# Side-chain edits in a nanobody against a CGGC domain-containing protein

## The starting design

The starting design was a nanobody (VHH) modelled against a CGGC domain-containing protein. All structures and binding effects described here were computed, not measured. Numbering runs sequentially along each chain rather than following an antibody scheme.

Target sequence: MIFTNSLKYGDVVSKLDKEKDTITIVGCNGCVRASGAGGPEKMKELALKLRSDGCNVVDGYMLPVTCVESYIYKAKLSPNVNTVIALTCSAGFFNIKKNFSHVKVVESVEDIGLLVADANTGIIKVVMPYEKHKDKLGEEYIMGSDGKDKVVEKQIPMELEV

Starting nanobody: QVQLVESGGGLVQPGGSLRLSCAASGFTFSDYYMAWFRQAPGKEREGVSWLNDEGDDATYVDSVKDRFTISRHNANNTVYLQMNMLKPEDTAIYYCAAIGVDFEGGRFRFIEYWGQGTQVTVSS

The predicted pose of the binder on its target:
């Protein structure tokens, strides 16, 4: 799975034109959800925050995965949409750009590297960070925390076991 | 039946204060972001303040920052706008709004509920 973090909100908004952009959010329910940088709740939060700042977000699509191109066809953009915010990893972003080449596509997520997940503990571990993130090698996070709940050696998440 | 009912508007002198209230019913209040909008005579409706569903993230238009405070009580289904240091340019009809999202088959859309508005007039 790809470990991802949200870009800063200000960096995303800086790529939008509040007067001219009509926006759909296209999200992935895969790796970005496990990282906490995406998924249904993150999409809701982003959509409402953008509306509060005066951006013309009109709808969004939560796709099962966006790295599988056949799922991109399920997003039927409204006729007046000229901008897509990709709530996806870089593979999903590529597929969105390829299949919606007539609109502006804006990233909202940064790829960090490859993770492994332990479903019993809810912990993800960075095992193959990309070069610019090599300092993150071996870091552990609570699944869904968007890099906010880093696991330290003295703090181990506990689940009830039978 | 969804209802948003504003109260607390009126006539006030410059520099005065008012507290607007908006009572909500007919929907799950704690799932919705709440907002105040205003419309001055001859102008388009503008956003004034926005508050997330938990009440811990507030946004304000620059012209009211440090003068207005939005808050909510989810147990009472009520949102408030405390307006201090009122100016003549704050004269408007103030609208309460509830804004949420609804997912249907992997597509979401916005759901918006609006109150009828309450008049605020700031004049000598």

The nanobody lay across a target helix, spanning Pro40 to Asp53, and the neighbouring strand, Asp59 to Met62. In CDR3, binder Phe103, Phe108 and Phe110 packed along this surface, while the backbones of Gly106 and Phe108 hydrogen-bonded to the strand. Binder Tyr33, Ile99 and Val101 gathered around target Leu48. Binder Arg107 and Glu112 formed salt bridges with target Asp59 and Arg51, respectively.

Each variant was built on the current lead, the best design up to that point, and compared with it.

## Asp57 to Asn and Gly106 to Asn

Changing Asp57 to Asn in CDR2 and Gly106 to Asn in CDR3 left the ranking about level, and neither edit was kept. Binder residue 57 still only grazed target Lys49, although binder Thr59 lost its hydrogen bond to that lysine. Asn106 preserved the bond to target Met62, which uses backbone atoms alone.

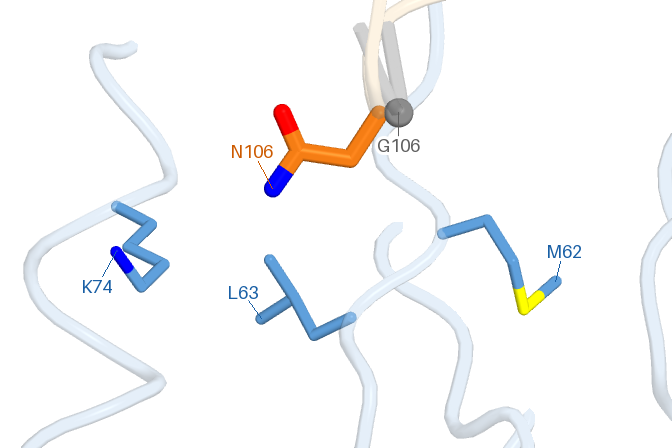
Binder Gly106 to Asn beside target Met62, Leu63 and Lys74, with the old side chain gray, the new one orange and target residues blue. These views use one predicted model apiece and draw its polar contacts as dashes; the discussion ignores those that don't recur across predictions.

## Tyr33 to Gly and Asp57 to Asn

A variant pairing Tyr33 to Gly in CDR1 with Asp57 to Asn ranked far lower. Glycine could not replace the ring's packing on target Leu48. Binder Trp50 shifted from target Arg51 to Leu48, Val101 lost Leu48, and Thr59 lost its bond to target Lys49. Since Asn57 had appeared in a neutral variant, the missing ring was the likelier cause.

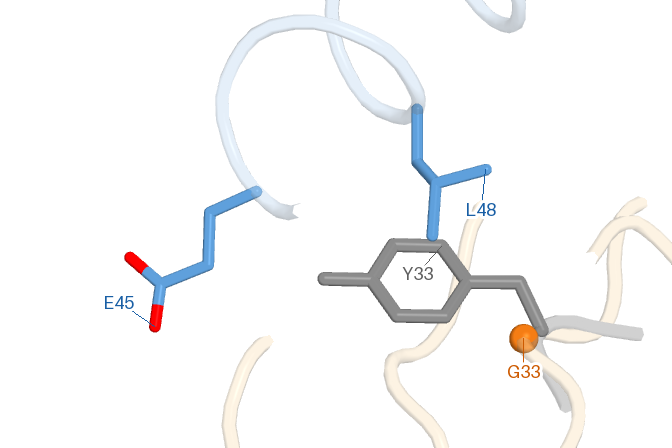
Binder Tyr33 to Gly beside target Glu45 and Leu48.

## Tyr33 to Gly and Phe108 to Thr

Combining Tyr33 to Gly with Phe108 to Thr in CDR3 had a strongly negative predicted effect. The nanobody could no longer be placed reliably. Binder Tyr33 had covered target Leu48, and Phe108 had rested on target Met43, Ala47, Asp59 and Gly60, so removing both rings probably stripped away too much nonpolar packing.

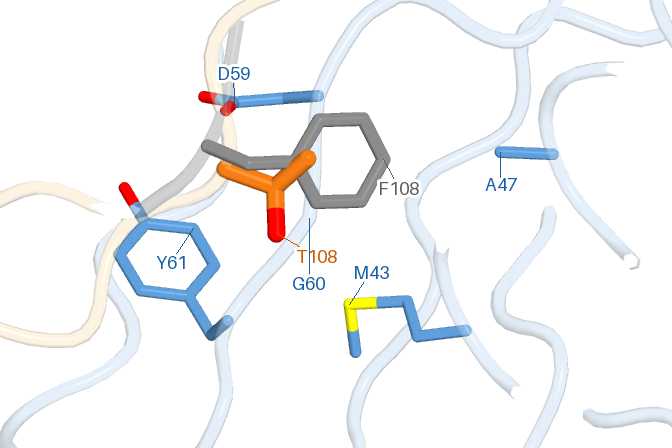
Binder Phe108 to Thr beside target Met43, Ala47, Asp59, Gly60 and Tyr61.

## Tyr33 to Leu and Thr59 to Ile

With Tyr33 to Leu and, in CDR2, Thr59 to Ile, the design ranked much lower. Both new side chains settled on target Ser52, giving up the packing on target Leu48 and the hydrogen bond to Lys49, respectively. Binder Trp50 also lost target Arg51. Aliphatic bulk apparently could not stand in for the ring, the hydroxyl or both.

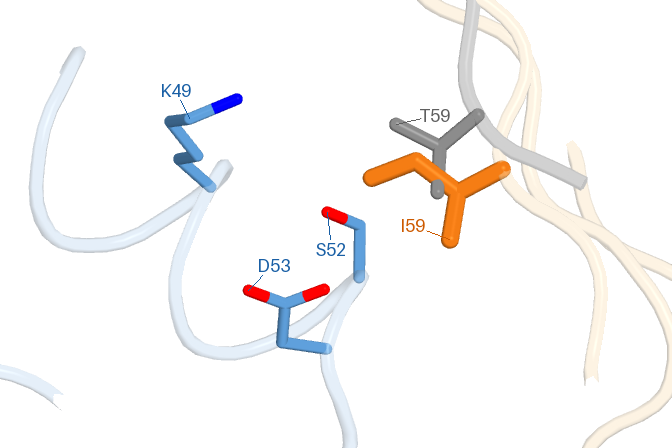
Binder Thr59 to Ile beside target Lys49, Ser52 and Asp53.

## Phe103 to His and Glu112 to Gly

The predicted effect of Phe103 to His with Glu112 to Gly, both in CDR3, was strongly negative. The smaller, more polar histidine did not hold the phenylalanine's contacts with target Pro40 and Met43, and glycine abolished the salt bridge to target Arg51. The two losses could not be weighed separately.

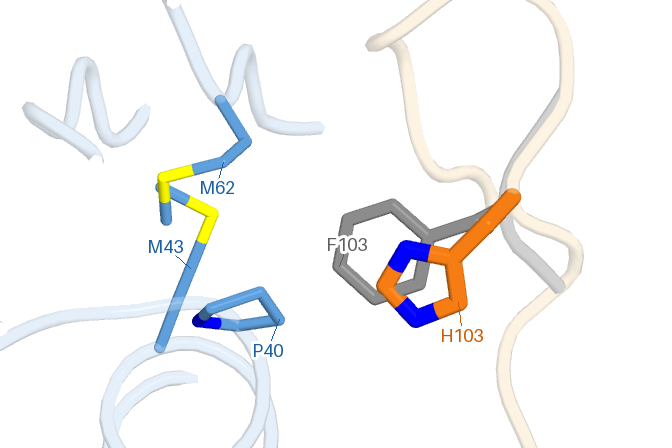
Binder Phe103 to His beside target Pro40, Met43 and Met62.

## Ile99 to Glu and Phe103 to Trp

The CDR3 edits Ile99 to Glu and Phe103 to Trp together ranked higher, and this variant became the current lead. Binder Glu99 still packed on target Leu48 while adding packing and a salt bridge with Arg51, which binder Trp50 released. The larger ring of Trp103 kept target Pro40 and Met43 and reached Met62. Either edit, or both, could have supplied the gain.

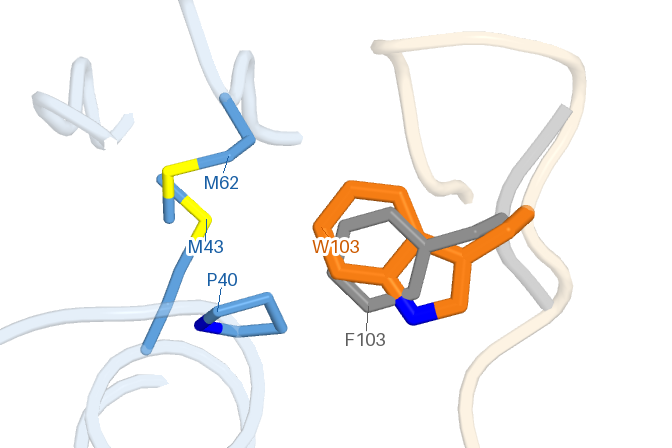
Binder Phe103 to Trp beside target Pro40, Met43 and Met62.

## Tyr33 to Phe and Glu112 to Lys

Tyr33 to Phe with Glu112 to Lys had a positive predicted effect, and both were carried forward. Without the hydroxyl, the binder's ring extended its packing from target Leu48 to Glu45 and Lys49. However, Lys112 made no lasting contact, binder Glu99 lost target Leu48 and Arg51, and binder Asp53 approached the like-charged target Glu45. Broader ring packing may have outweighed these costs, but the contacts did not fully explain the result.

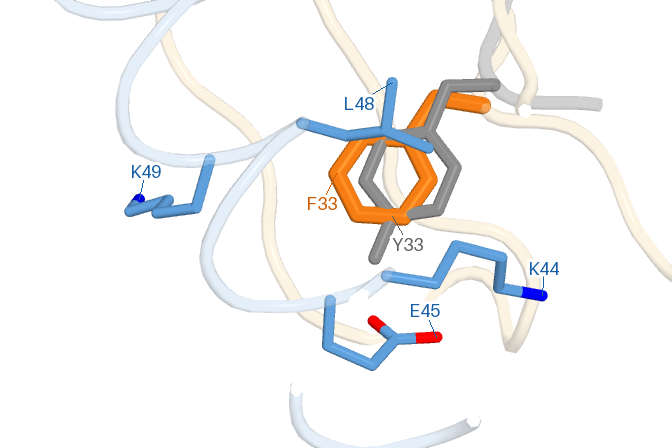
Binder Tyr33 to Phe beside target Lys44, Glu45, Leu48 and Lys49.

## Arg109 to Thr

The single CDR3 edit Arg109 to Thr ranked higher and gave the next lead. The arginine had no stable partner, and threonine merely brushed target Val58 and Asp59. Elsewhere, binder Glu99 recovered its salt bridge with target Arg51, and both Glu99 and Val101 regained target Leu48. The benefit was probably indirect, perhaps because threonine suits an extended backbone and helped the loop settle.

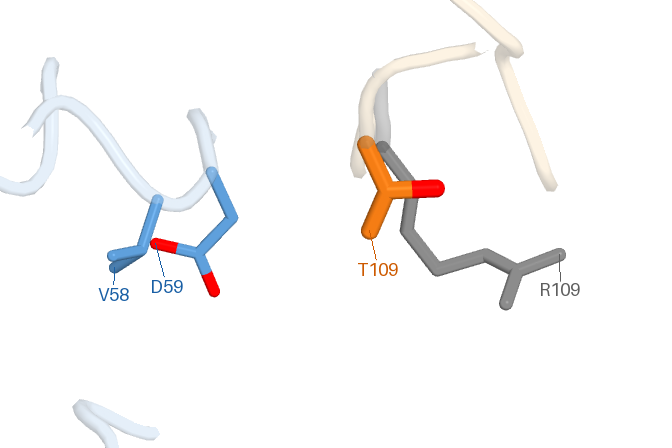
Binder Arg109 to Thr beside target Val58 and Asp59.

## Asp53 to Ser and Trp103 to Phe

Changing Asp53 to Ser in CDR2 and Trp103 to Phe lowered the ranking. Serine relieved the binder's charge conflict with target Glu41 and Glu45 but forfeited a salt bridge to Lys44, and binder Glu54 then came near target Glu45. Phe103 held target Met43 and Met62 but missed Pro40. Either loss may have mattered.

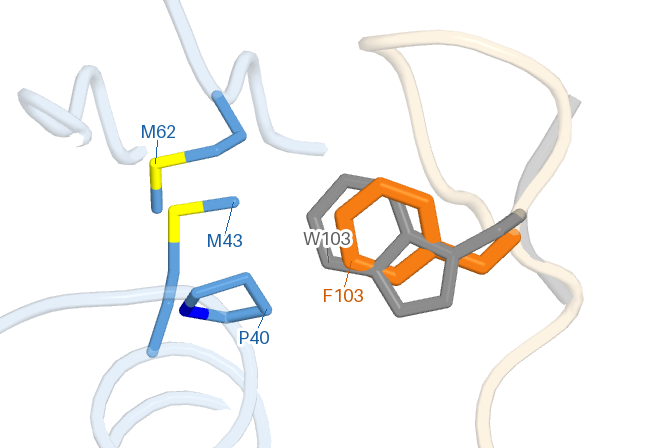
Binder Trp103 to Phe beside target Pro40, Met43 and Met62.

## Gly100 to Tyr and Gly106 to Leu

For Gly100 to Tyr with Gly106 to Leu, both in CDR3, the predicted effect was large and negative. Tyr100, like the glycine, only skimmed target Leu48. Leu106 kept its backbone bond to target Met62 and added packing on Lys74, but binder Asp31 and Arg107 lost hydrogen bonds to target Lys44 and Tyr61, respectively. The added bulk may have distorted the loop.

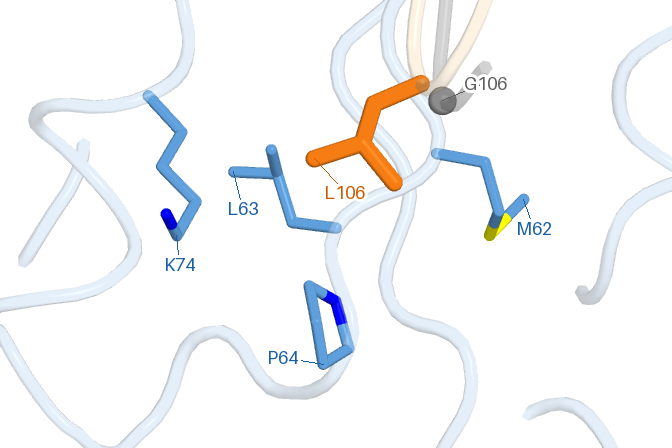
Binder Gly106 to Leu beside target Met62, Leu63, Pro64 and Lys74.

## Phe108 to Tyr and Thr109 to Val

The variant carrying Phe108 to Tyr and Thr109 to Val ranked far below the current lead. Tyr108 retained most of the ring's contacts but lost target Asp59, and Val109 no longer touched the target steadily. Binder Val101 lost target Leu48, and Arg107 its hydrogen bond to target Tyr61. A hydroxyl may fit poorly in the largely nonpolar site between helix and strand, though this edit was not isolated.

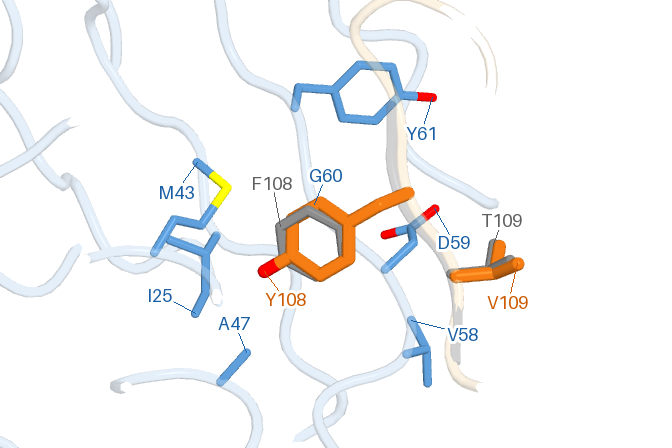
Binder Phe108 to Tyr and Thr109 to Val beside target Ile25, Met43, Ala47, Val58, Asp59, Gly60 and Tyr61.

## Thr59 to Ser

Thr59 to Ser had an essentially neutral predicted effect and was not adopted. In the current lead, this binder threonine made only a glancing contact with target Asp53. Serine lost it, evidently at little cost.

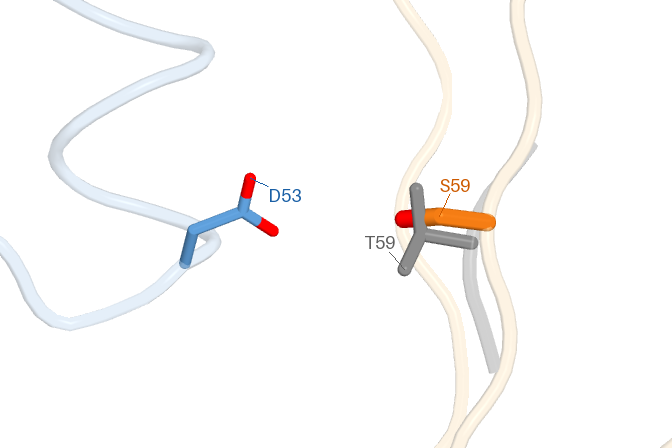
Binder Thr59 to Ser beside target Asp53.

## Asp57 to Glu and Val101 to Asp

Asp57 to Glu, together with Val101 to Asp in CDR3, sent the ranking far lower. No dependable arrangement of the complex emerged. In the current lead, binder Asp57 formed a salt bridge with target Lys49, and Val101 packed on target Lys44 and Leu48. Glutamate preserved the charge at 57, so a carboxylate against the leucine seemed the likelier problem.

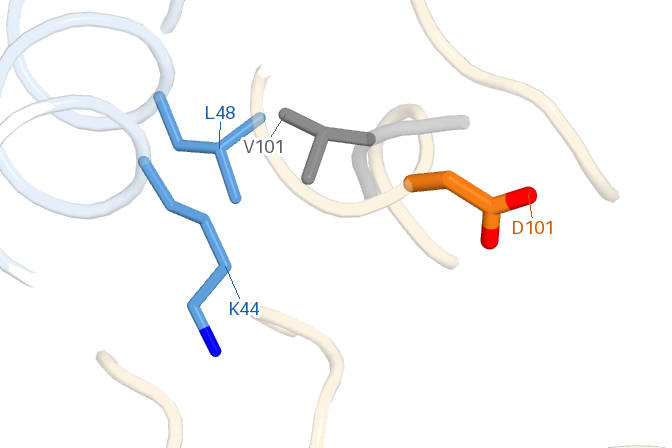
Binder Val101 to Asp beside target Lys44 and Leu48, with the variant superimposed on the earlier design's position.

## Phe108 to Ala

On its own, Phe108 to Ala ranked lower. Alanine kept the backbone bond and packing with target Gly60 but lost Met43, Ala47 and Asp59. Binder Phe110 picked up target Asp59, while Phe33 lost target Glu45 and Arg107 its hydrogen bond to target Tyr61. The ring therefore appeared to contribute beyond what the backbone pairing provided.

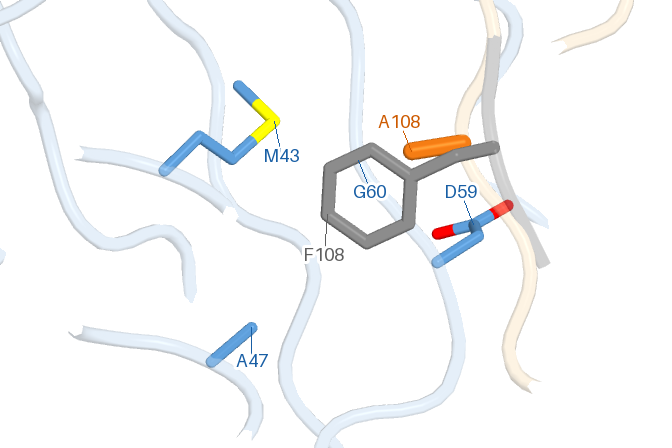
Binder Phe108 to Ala beside target Met43, Ala47, Asp59 and Gly60.

## Asp31 to Gln and Val101 to Lys

A strongly negative predicted effect followed Asp31 to Gln in CDR1 with Val101 to Lys. The binder's position became uncertain. Binder Asp31 had made a backbone hydrogen bond to target Lys44, and Lys101 would bring a long, like-charged side chain near that lysine and Leu48. Both charged replacements of Val101 accompanied large drops, suggesting a need for nonpolar packing, although neither was tested alone.

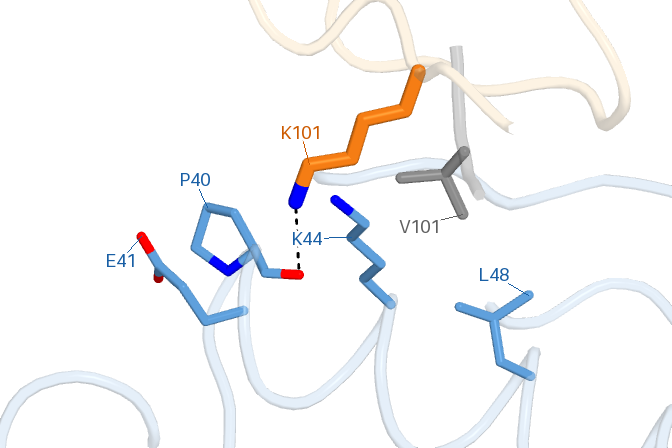
Binder Val101 to Lys beside target Pro40, Glu41, Lys44 and Leu48.

## The final design and what the target favors

The best design was the lead produced by Arg109 to Thr, which also carried Tyr33 to Phe, Ile99 to Glu, Phe103 to Trp and Glu112 to Lys. It ranked far higher than the start, with a confidently predicted interface.

Final nanobody: QVQLVESGGGLVQPGGSLRLSCAASGFTFSDYFMAWFRQAPGKEREGVSWLNDEGDDATYVDSVKDRFTISRHNANNTVYLQMNMLKPEDTAIYYCAAEGVDWEGGRFTFIKYWGQGTQVTVSS

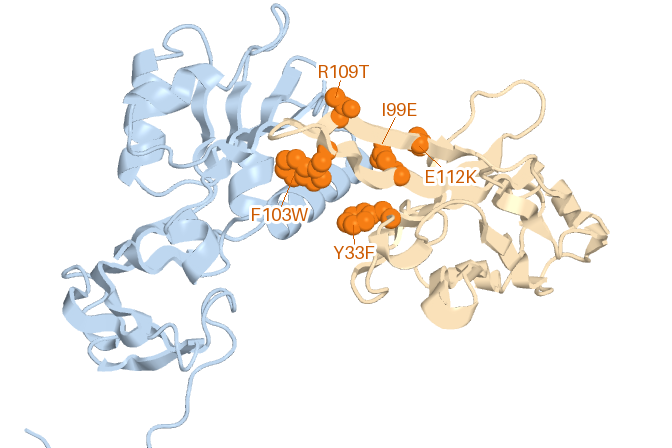
The final complex, with the target pale blue, the binder pale orange and side chains that differ from the start as orange spheres.

The predictions favored nonpolar coverage of the target's helix and strand. In the binder, this meant Phe33 and compact Val101 around target Leu48, Trp103 across target Pro40, Met43 and Met62, and Phe108 against target Met43 and Ala47. Binder Phe110, never edited, covered target Ala47 through Val58 at the helix and adjoining loop.

Backbone bonds from binder positions 106 and 108 held the strand, and threonine was preferred to arginine at 109. Complementary charges bordered this core, with binder Asp53, Asp57, Glu99 and Arg107 meeting target Lys44, Lys49, Arg51 and Asp59, respectively.

The predictions argued against removing the ring at binder position 108. With less certainty, because these edits came in pairs, they also disfavored losing the ring at 33, histidine at 103, tyrosine at 108, charge at 101, and bulky replacements for both glycines at 100 and 106.